User: What surface does this 94-residue minibinder cover on its target, a DUF3077 domain-containing protein from Variovorax?

Target: MAERTIARPSKPNASTASACASKPSASDLLENKQTQLTSLLTCCHGEDGLLAHCSSFDLLSNVLWLAADLSREAGELYQEVAAAAR

Starting binder: SSRLIRSLRQLLSDAAMRDRVADGIDRFAAEDPEKAKLAQILMYAARDDKDEAIETIEEFDNPKFDDDVEELKEAVENGDFDEGIEIALEMFSN

Computed backbone of the complex, before any changes:
Amino acid sequence: MAERTIARPSKPNASTASACASKPSASDLLENKQTQLTSLLTCCHGEDGLLAHCSSFDLLSNVLWLAADLSREAGELYQEVAAAAR
Amino acid sequence: SSRLIRSLRQLLSDAAMRDRVADGIDRFAAEDPEKAKLAQILMYAARDDKDEAIETIEEFDNPKFDDDVEELKEAVENGDFDEGIEIALEMFSN
């Protein structure tokens, strides 16, 4: 398979038109990536987390891959924010 | 716990993240199909997705959890999704 998911139909983004014709800033996107990463790790770590109750290599591997991707994306966005700040 | 539930809801509020999580569940299903089913239930319940949650709960087939499944289905049918998430997390832990 070239993709692991069924091809999705194109998503109209008409609902974002109410945002005063502005797109999310790099700072907004960075905040979103940080929130996603925090939420992922909170779901998984500690005595109450999903990894404490499942000894699955695939679960651990997928969590770590997602965390690594989110961290890398946040780093790229941080560089954009820093560049914009002069 | 309520922090875990809030984190699940926050994580799954993003469509791209839902796609990544669904892909991970599919890969995980080869290793542990029972916990993969529970993860699907958690995903739907965290989105208040009653119809999909019920459909997935009805596919769950392990007599060890028959009482829990009945309780989980009832919670979701009544719209008590946080309770449903707690039951599914407890099942995931065992």
């Amino acid at each position: 398979m070239a993709e692991r998911t069924i091809a999705r139909p194109s998503k109209p983004n008409a609902s974002t038109a109410s945002a005063c014709a502005s797109k999310p800033s790099a700072s907004d996107l960075l905040e979103n990536k940080q929130t996603q990463l925090t939420s992922l790790l909170t779901c998984c770590h500690g005595e109450d987390g999903l990894l404490a109750h499942c000894s699955s290599f695939d679960l651990l591997s997928n969590v770590l891959w997602l965390a690594a991707d989110l961290s890398r994306e946040a780093g790229e966005l941080y560089q954009e924010v820093a560049a914009a700040a002069r | 716990s309520s922090r875990l539930i809030r984190s699940l809801r926050q994580l799954l509020s993003d469509a791209a993240m839902r796609d990544r999580v669904a892909d991970g569940i599919d890969r995980f299903a080869a290793e542990d199909p029972e916990k993969a089913k529970l993860a699907q239930i958690l995903m739907y319940a965290a989105r208040d997705d009653k119809d999909e949650a019920i459909e997935t709960i009805e596919e769950f087939d392990n007599p060890k959890f028959d009482d829990d499944v009945e309780e989980l289905k009832e919670a979701v049918e009544n719209g008590d999704f946080d309770e449903g998430i707690e039951i599914a997390l407890e099942m995931f832990s065992n």

Advisor: It covers a mostly helical surface, where the target's nonpolar L40, C43, L50, L59 and L66 lie among polar residues such as Q36, D58 and N62. All structures and effects on binding described here come from computation, not experiment.

User: What does the binder mutation A16E do?

Advisor: A16, in helix 2, has no steady contact with the target. Glutamate brings a large predicted gain. It forms a salt bridge with target K33 and a hydrogen bond to Q36, which probably outweigh the like charge of nearby target E73. This variant becomes the parent sequence, the base for further mutations.

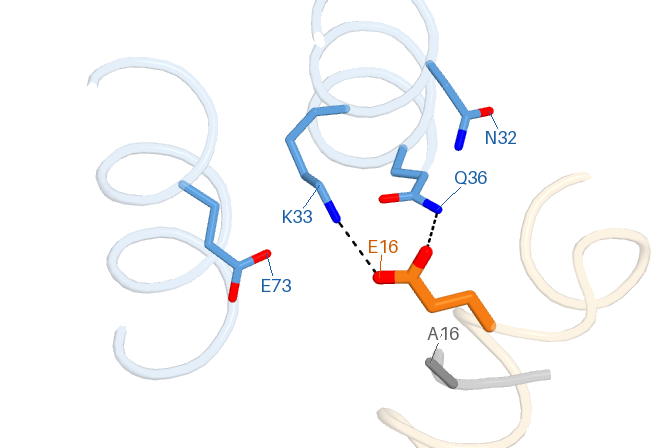
A16E beside target K33, Q36 and E73, with the old side chain gray, the new one orange and target residues blue. These views use one predicted model apiece and draw its polar contacts as dashes; the text counts only contacts that most of the models share.

User: What about R20Y?

Advisor: R20, in helix 2, lies against target L66 and L70 and forms a salt bridge with E73. The predicted loss is large. Tyrosine keeps both leucine contacts and hydrogen-bonds to E73, suggesting that a neutral bond cannot replace the charge pair.

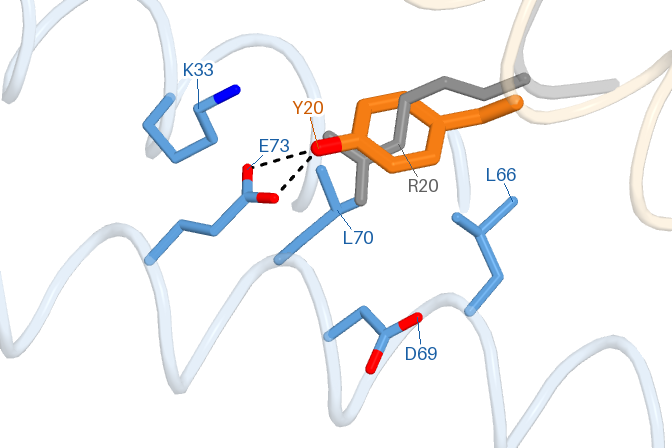
R20Y with target L66, L70 and E73.

User: And R27K with E31M?

Advisor: In helix 2, R27 touches target W65, and E31 rests against the similarly charged target D58. Together the mutations give a large predicted loss. Methionine still meets D58, while lysine has no steady partner. Losing W65 may matter, but this pair cannot separate the effects.

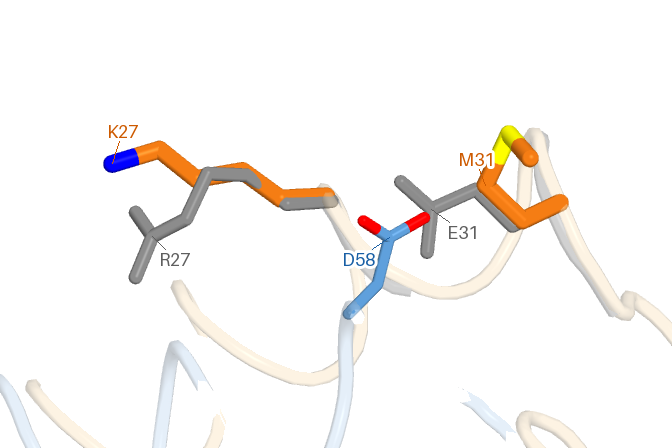
R27K and E31M with target D58, the old binder laid onto the new pose.

User: How do S7R and G24M fare together?

Advisor: S7, in helix 1, contacts target T42 and C43, while G24, in helix 2, only grazes target N62. The result is a predicted gain, and both mutations enter the parent sequence. Arginine keeps serine's partners, and methionine reaches target N62, V63 and L66. Filling the space beside glycine plausibly helps, though either mutation could contribute.

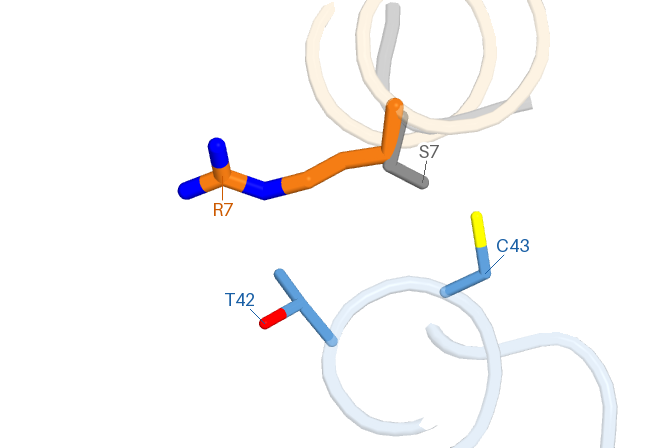
S7R beside target T42 and C43.

User: What happens with R20S and S93N?

Advisor: Here R20 touches target L66 and pairs with D69 and E73. S93, in helix 6, shares a backbone hydrogen bond with target H53. This variant shows a predicted loss. Asparagine bonds to the backbone of target H53 and S55, while serine keeps only L66. The missing salt bridges are a likely cause, though not an isolated one.

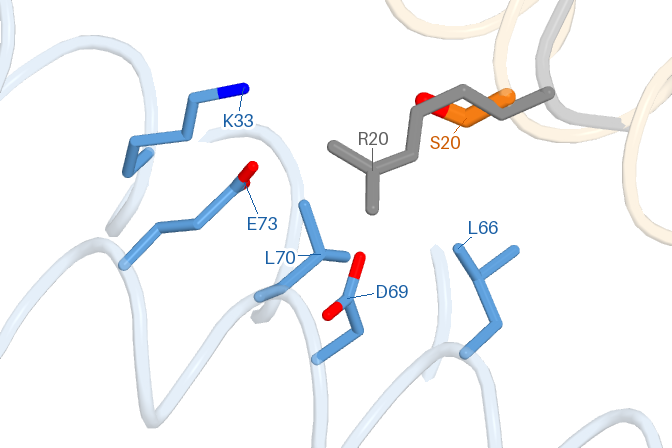
R20S with target L66, D69 and E73.

User: And L4F with E16G?

Advisor: L4, in helix 1, sits against target C43, G49 and L50, and E16 bonds with target K33 and Q36. A large loss is predicted. Phenylalanine gives up C43, and glycine loses both the salt bridge and the hydrogen bond. Either change, or both, could be responsible.

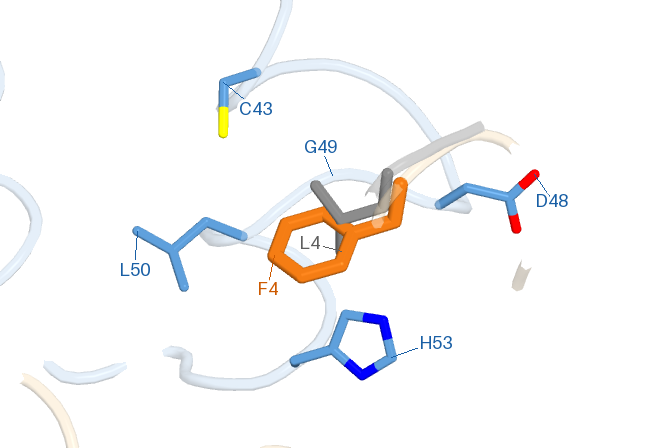
L4F near target C43, G49 and L50.

User: What does M24A do?

Advisor: M24 spans target N62, V63 and L66. Shortening it causes a large predicted loss. Alanine scarcely reaches N62, which supports the idea that this position needs enough bulk to cover the target's nonpolar patch.

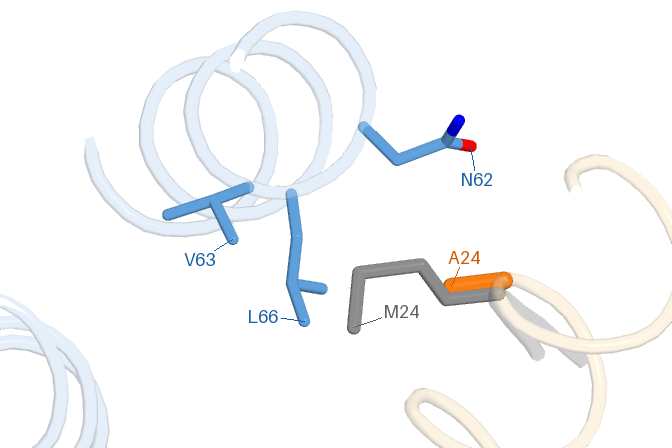
M24A facing target N62, V63 and L66.

User: How about L8V?

Advisor: L8, in helix 1, only brushes target C43. Valine produces a large predicted loss. It brushes C43 too, so direct contacts explain little. Binder M24 loses target L66, perhaps reflecting altered packing within the binder.

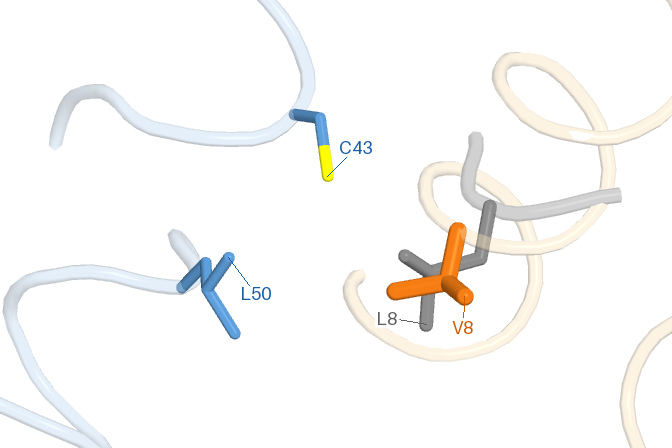
L8V near target C43 and L50.

User: And L4Q?

Advisor: L4 contacts target C43, G49 and L50. The prediction is a loss. Glutamine trades those contacts for a hydrogen bond to the backbone of target D48, apparently a poor exchange on this largely nonpolar patch.

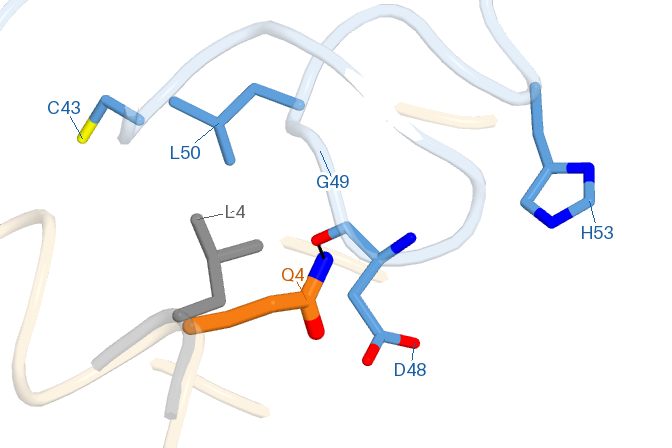
L4Q with target C43, D48, G49 and L50.

User: What follows from F28N?

Advisor: F28, in helix 2, rests on target D58 and L59. Asparagine brings a predicted loss. It hydrogen-bonds to target N62 instead, which probably cannot make up for the surface that the ring covers.

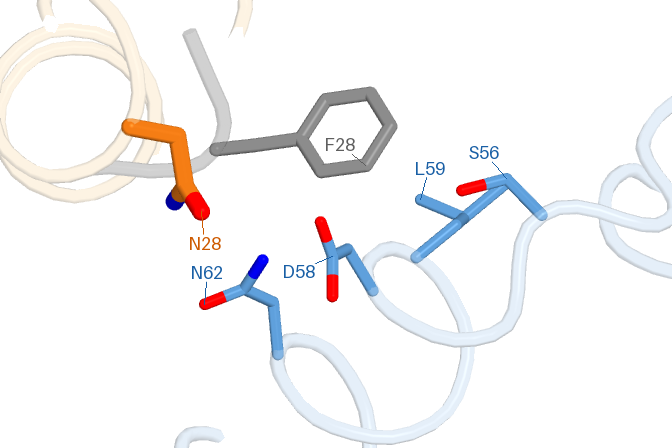
F28N beside target D58, L59 and N62.

User: What about M24L?

Advisor: M24 lies across target N62, V63 and L66. Predicted binding is essentially unchanged, and the parent sequence keeps methionine. Leucine reaches the same residues, so either sizeable nonpolar side chain seems to serve.

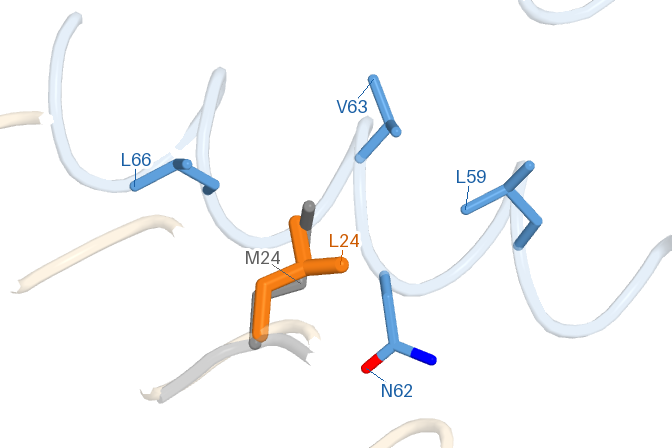
M24L facing target N62, V63 and L66.

User: And S1D with F92W?

Advisor: S1, at the binder's N-terminus, skims target D48. F92, in helix 6, nestles against target L50, C54 and L59. The pair yields a predicted loss. Aspartate puts a negative charge near D48, while tryptophan adds a hydrogen bond to the L50 backbone but loses C54. Repulsion, the larger ring or both may account for it.

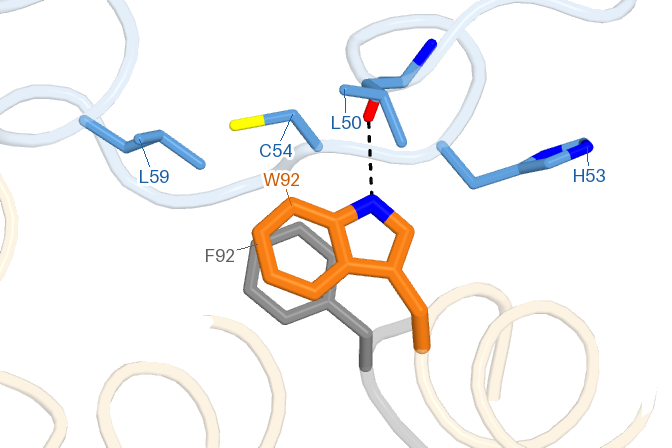
F92W among target L50, H53, C54 and L59.

User: How does R27Y fare?

Advisor: R27 leans on target W65. Replacing it gives a predicted loss. Tyrosine leaves W65 and makes only glancing contact with target N62. Arginine's long, positively charged side chain may be better suited to lying against the tryptophan ring.

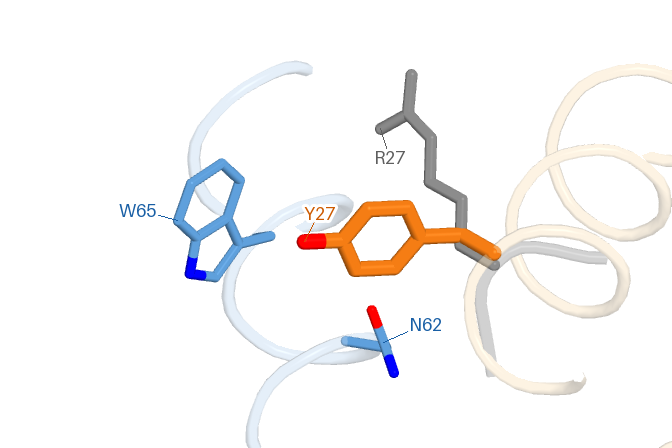
R27Y near target N62 and W65.

User: What does A39L do?

Advisor: Binder A39, in helix 3, has no steady target partner. A gain is predicted, and leucine joins the parent sequence. It reaches target L50, and binder F92 adds contact with target H53. The extra nonpolar bulk probably improves local packing.

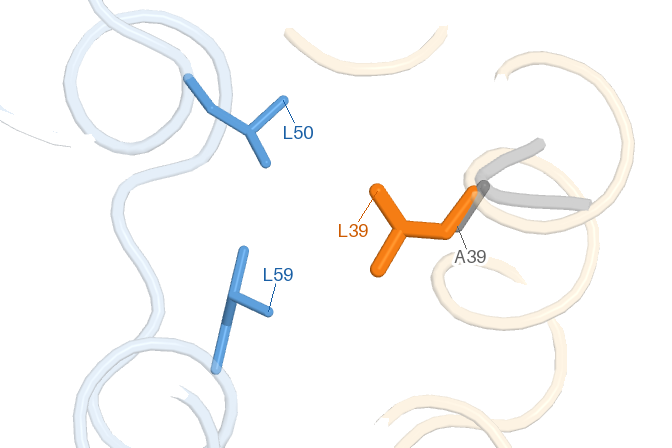
A39L beside target L50 and L59.

User: And L39V?

Advisor: Binder L39 touches target L50. Valine leaves predicted binding about level, so leucine stays. Valine misses L50 and hardly meets target L59, but binder L4 picks up target L50 and H53. Neighbouring residues may compensate, making direct contact from position 39 dispensable.

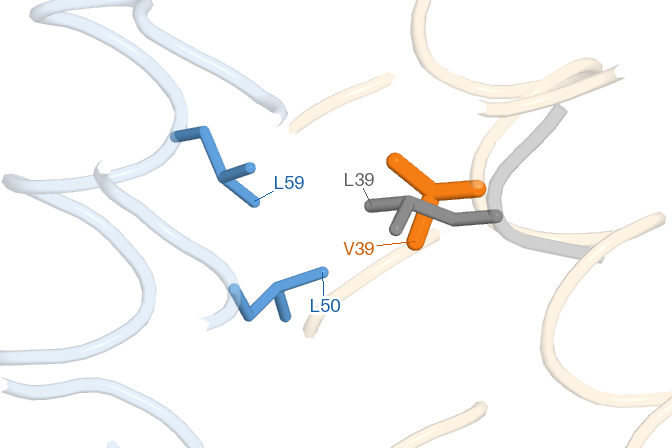
L39V beside target L50 and L59.

User: What about R20F?

Advisor: R20 contacts target L66 and forms a salt bridge with E73. Phenylalanine comes with a predicted loss. It covers target L66 and L70 but, like tyrosine and serine, offers no positive charge, which again points to the salt bridge.

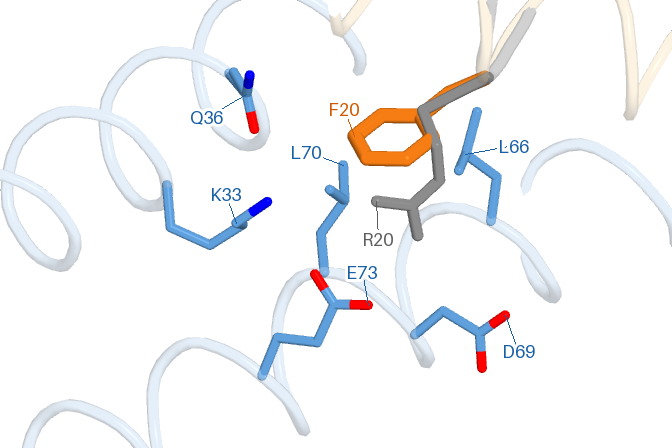
R20F with target L66, L70 and E73.

User: What does E31M do alone?

Advisor: E31 lies against target D58 and hydrogen-bonds to N62. There is no appreciable predicted change, and glutamate stays. Methionine keeps the D58 contact, and relief from repulsion may offset the lost bond. This implicates R27K in the earlier paired loss, although the parent sequence differs.

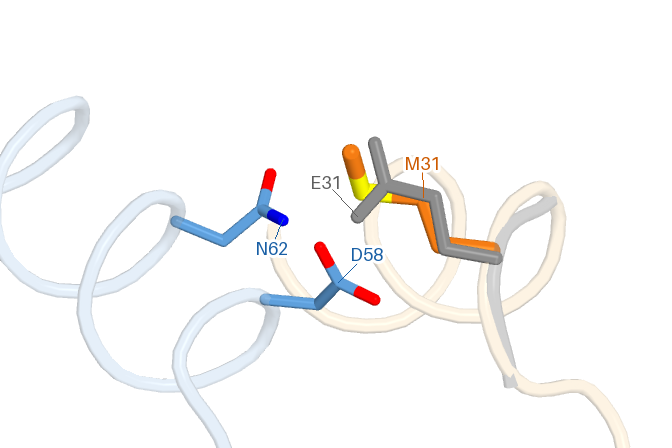
E31M near target D58 and N62.

User: And L11Y?

Advisor: L11, in helix 1, fits against target S39, L40 and C43. Tyrosine leads to a large predicted loss. The variant cannot be placed reliably on the target, so its contacts are unknown. The ring may simply be too big for the site.

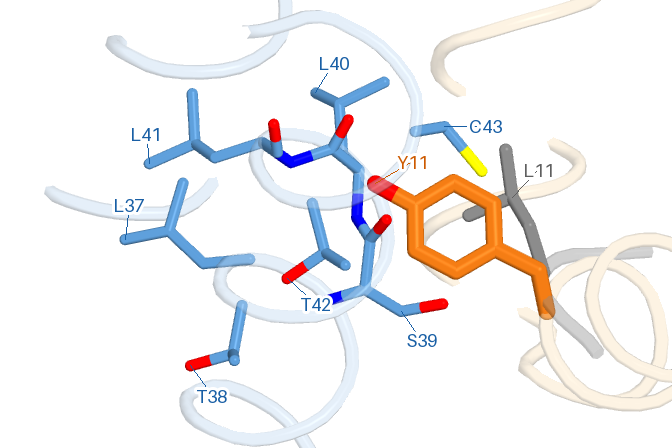
L11Y with target S39, L40 and C43, the variant laid onto the parent's pose.

User: Which design comes out best overall?

Advisor: The one carrying S7R, A16E, G24M and A39L, with a confidently modelled interface and a large predicted gain over the start.

Its sequence is: SSRLIRRLRQLLSDAEMRDRVADMIDRFAAEDPEKAKLLQILMYAARDDKDEAIETIEEFDNPKFDDDVEELKEAVENGDFDEGIEIALEMFSN

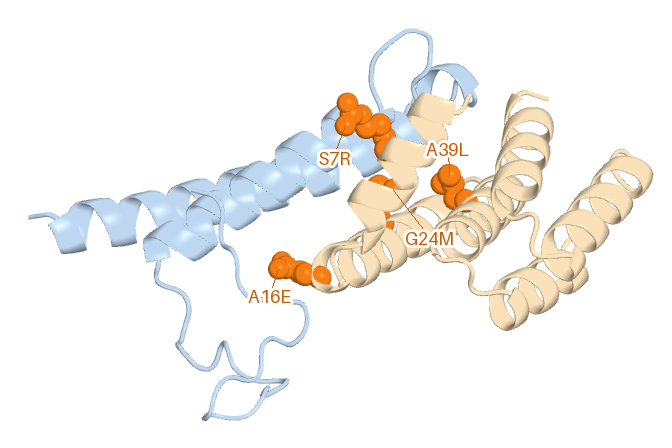
The whole complex, with the target pale blue, the binder pale orange and side chains that differ from the start as orange spheres.

User: What does this target want from a binder?

Advisor: The predictions favor broad nonpolar packing supported by matched charges. On the binder, that means leucines at 4 and 11 around target C43, methionine or leucine at 24 against target V63 and L66, and phenylalanine at 28 over target L59. Near target L50, they favor leucine or valine at 39, with binder F92 also covering that patch. For charge, they favor glutamate at 16 facing target K33, arginine at 20 facing target E73, and arginine at 27 beside target W65. Position 31 accepts glutamate or methionine.

They argue against a tiny side chain at 24, polar amides at 4 or 28, neutral replacements at 20, valine at 8 and tyrosine at 11 or 27. On this surface, a new hydrogen bond is generally not predicted to repay lost packing or a lost salt bridge.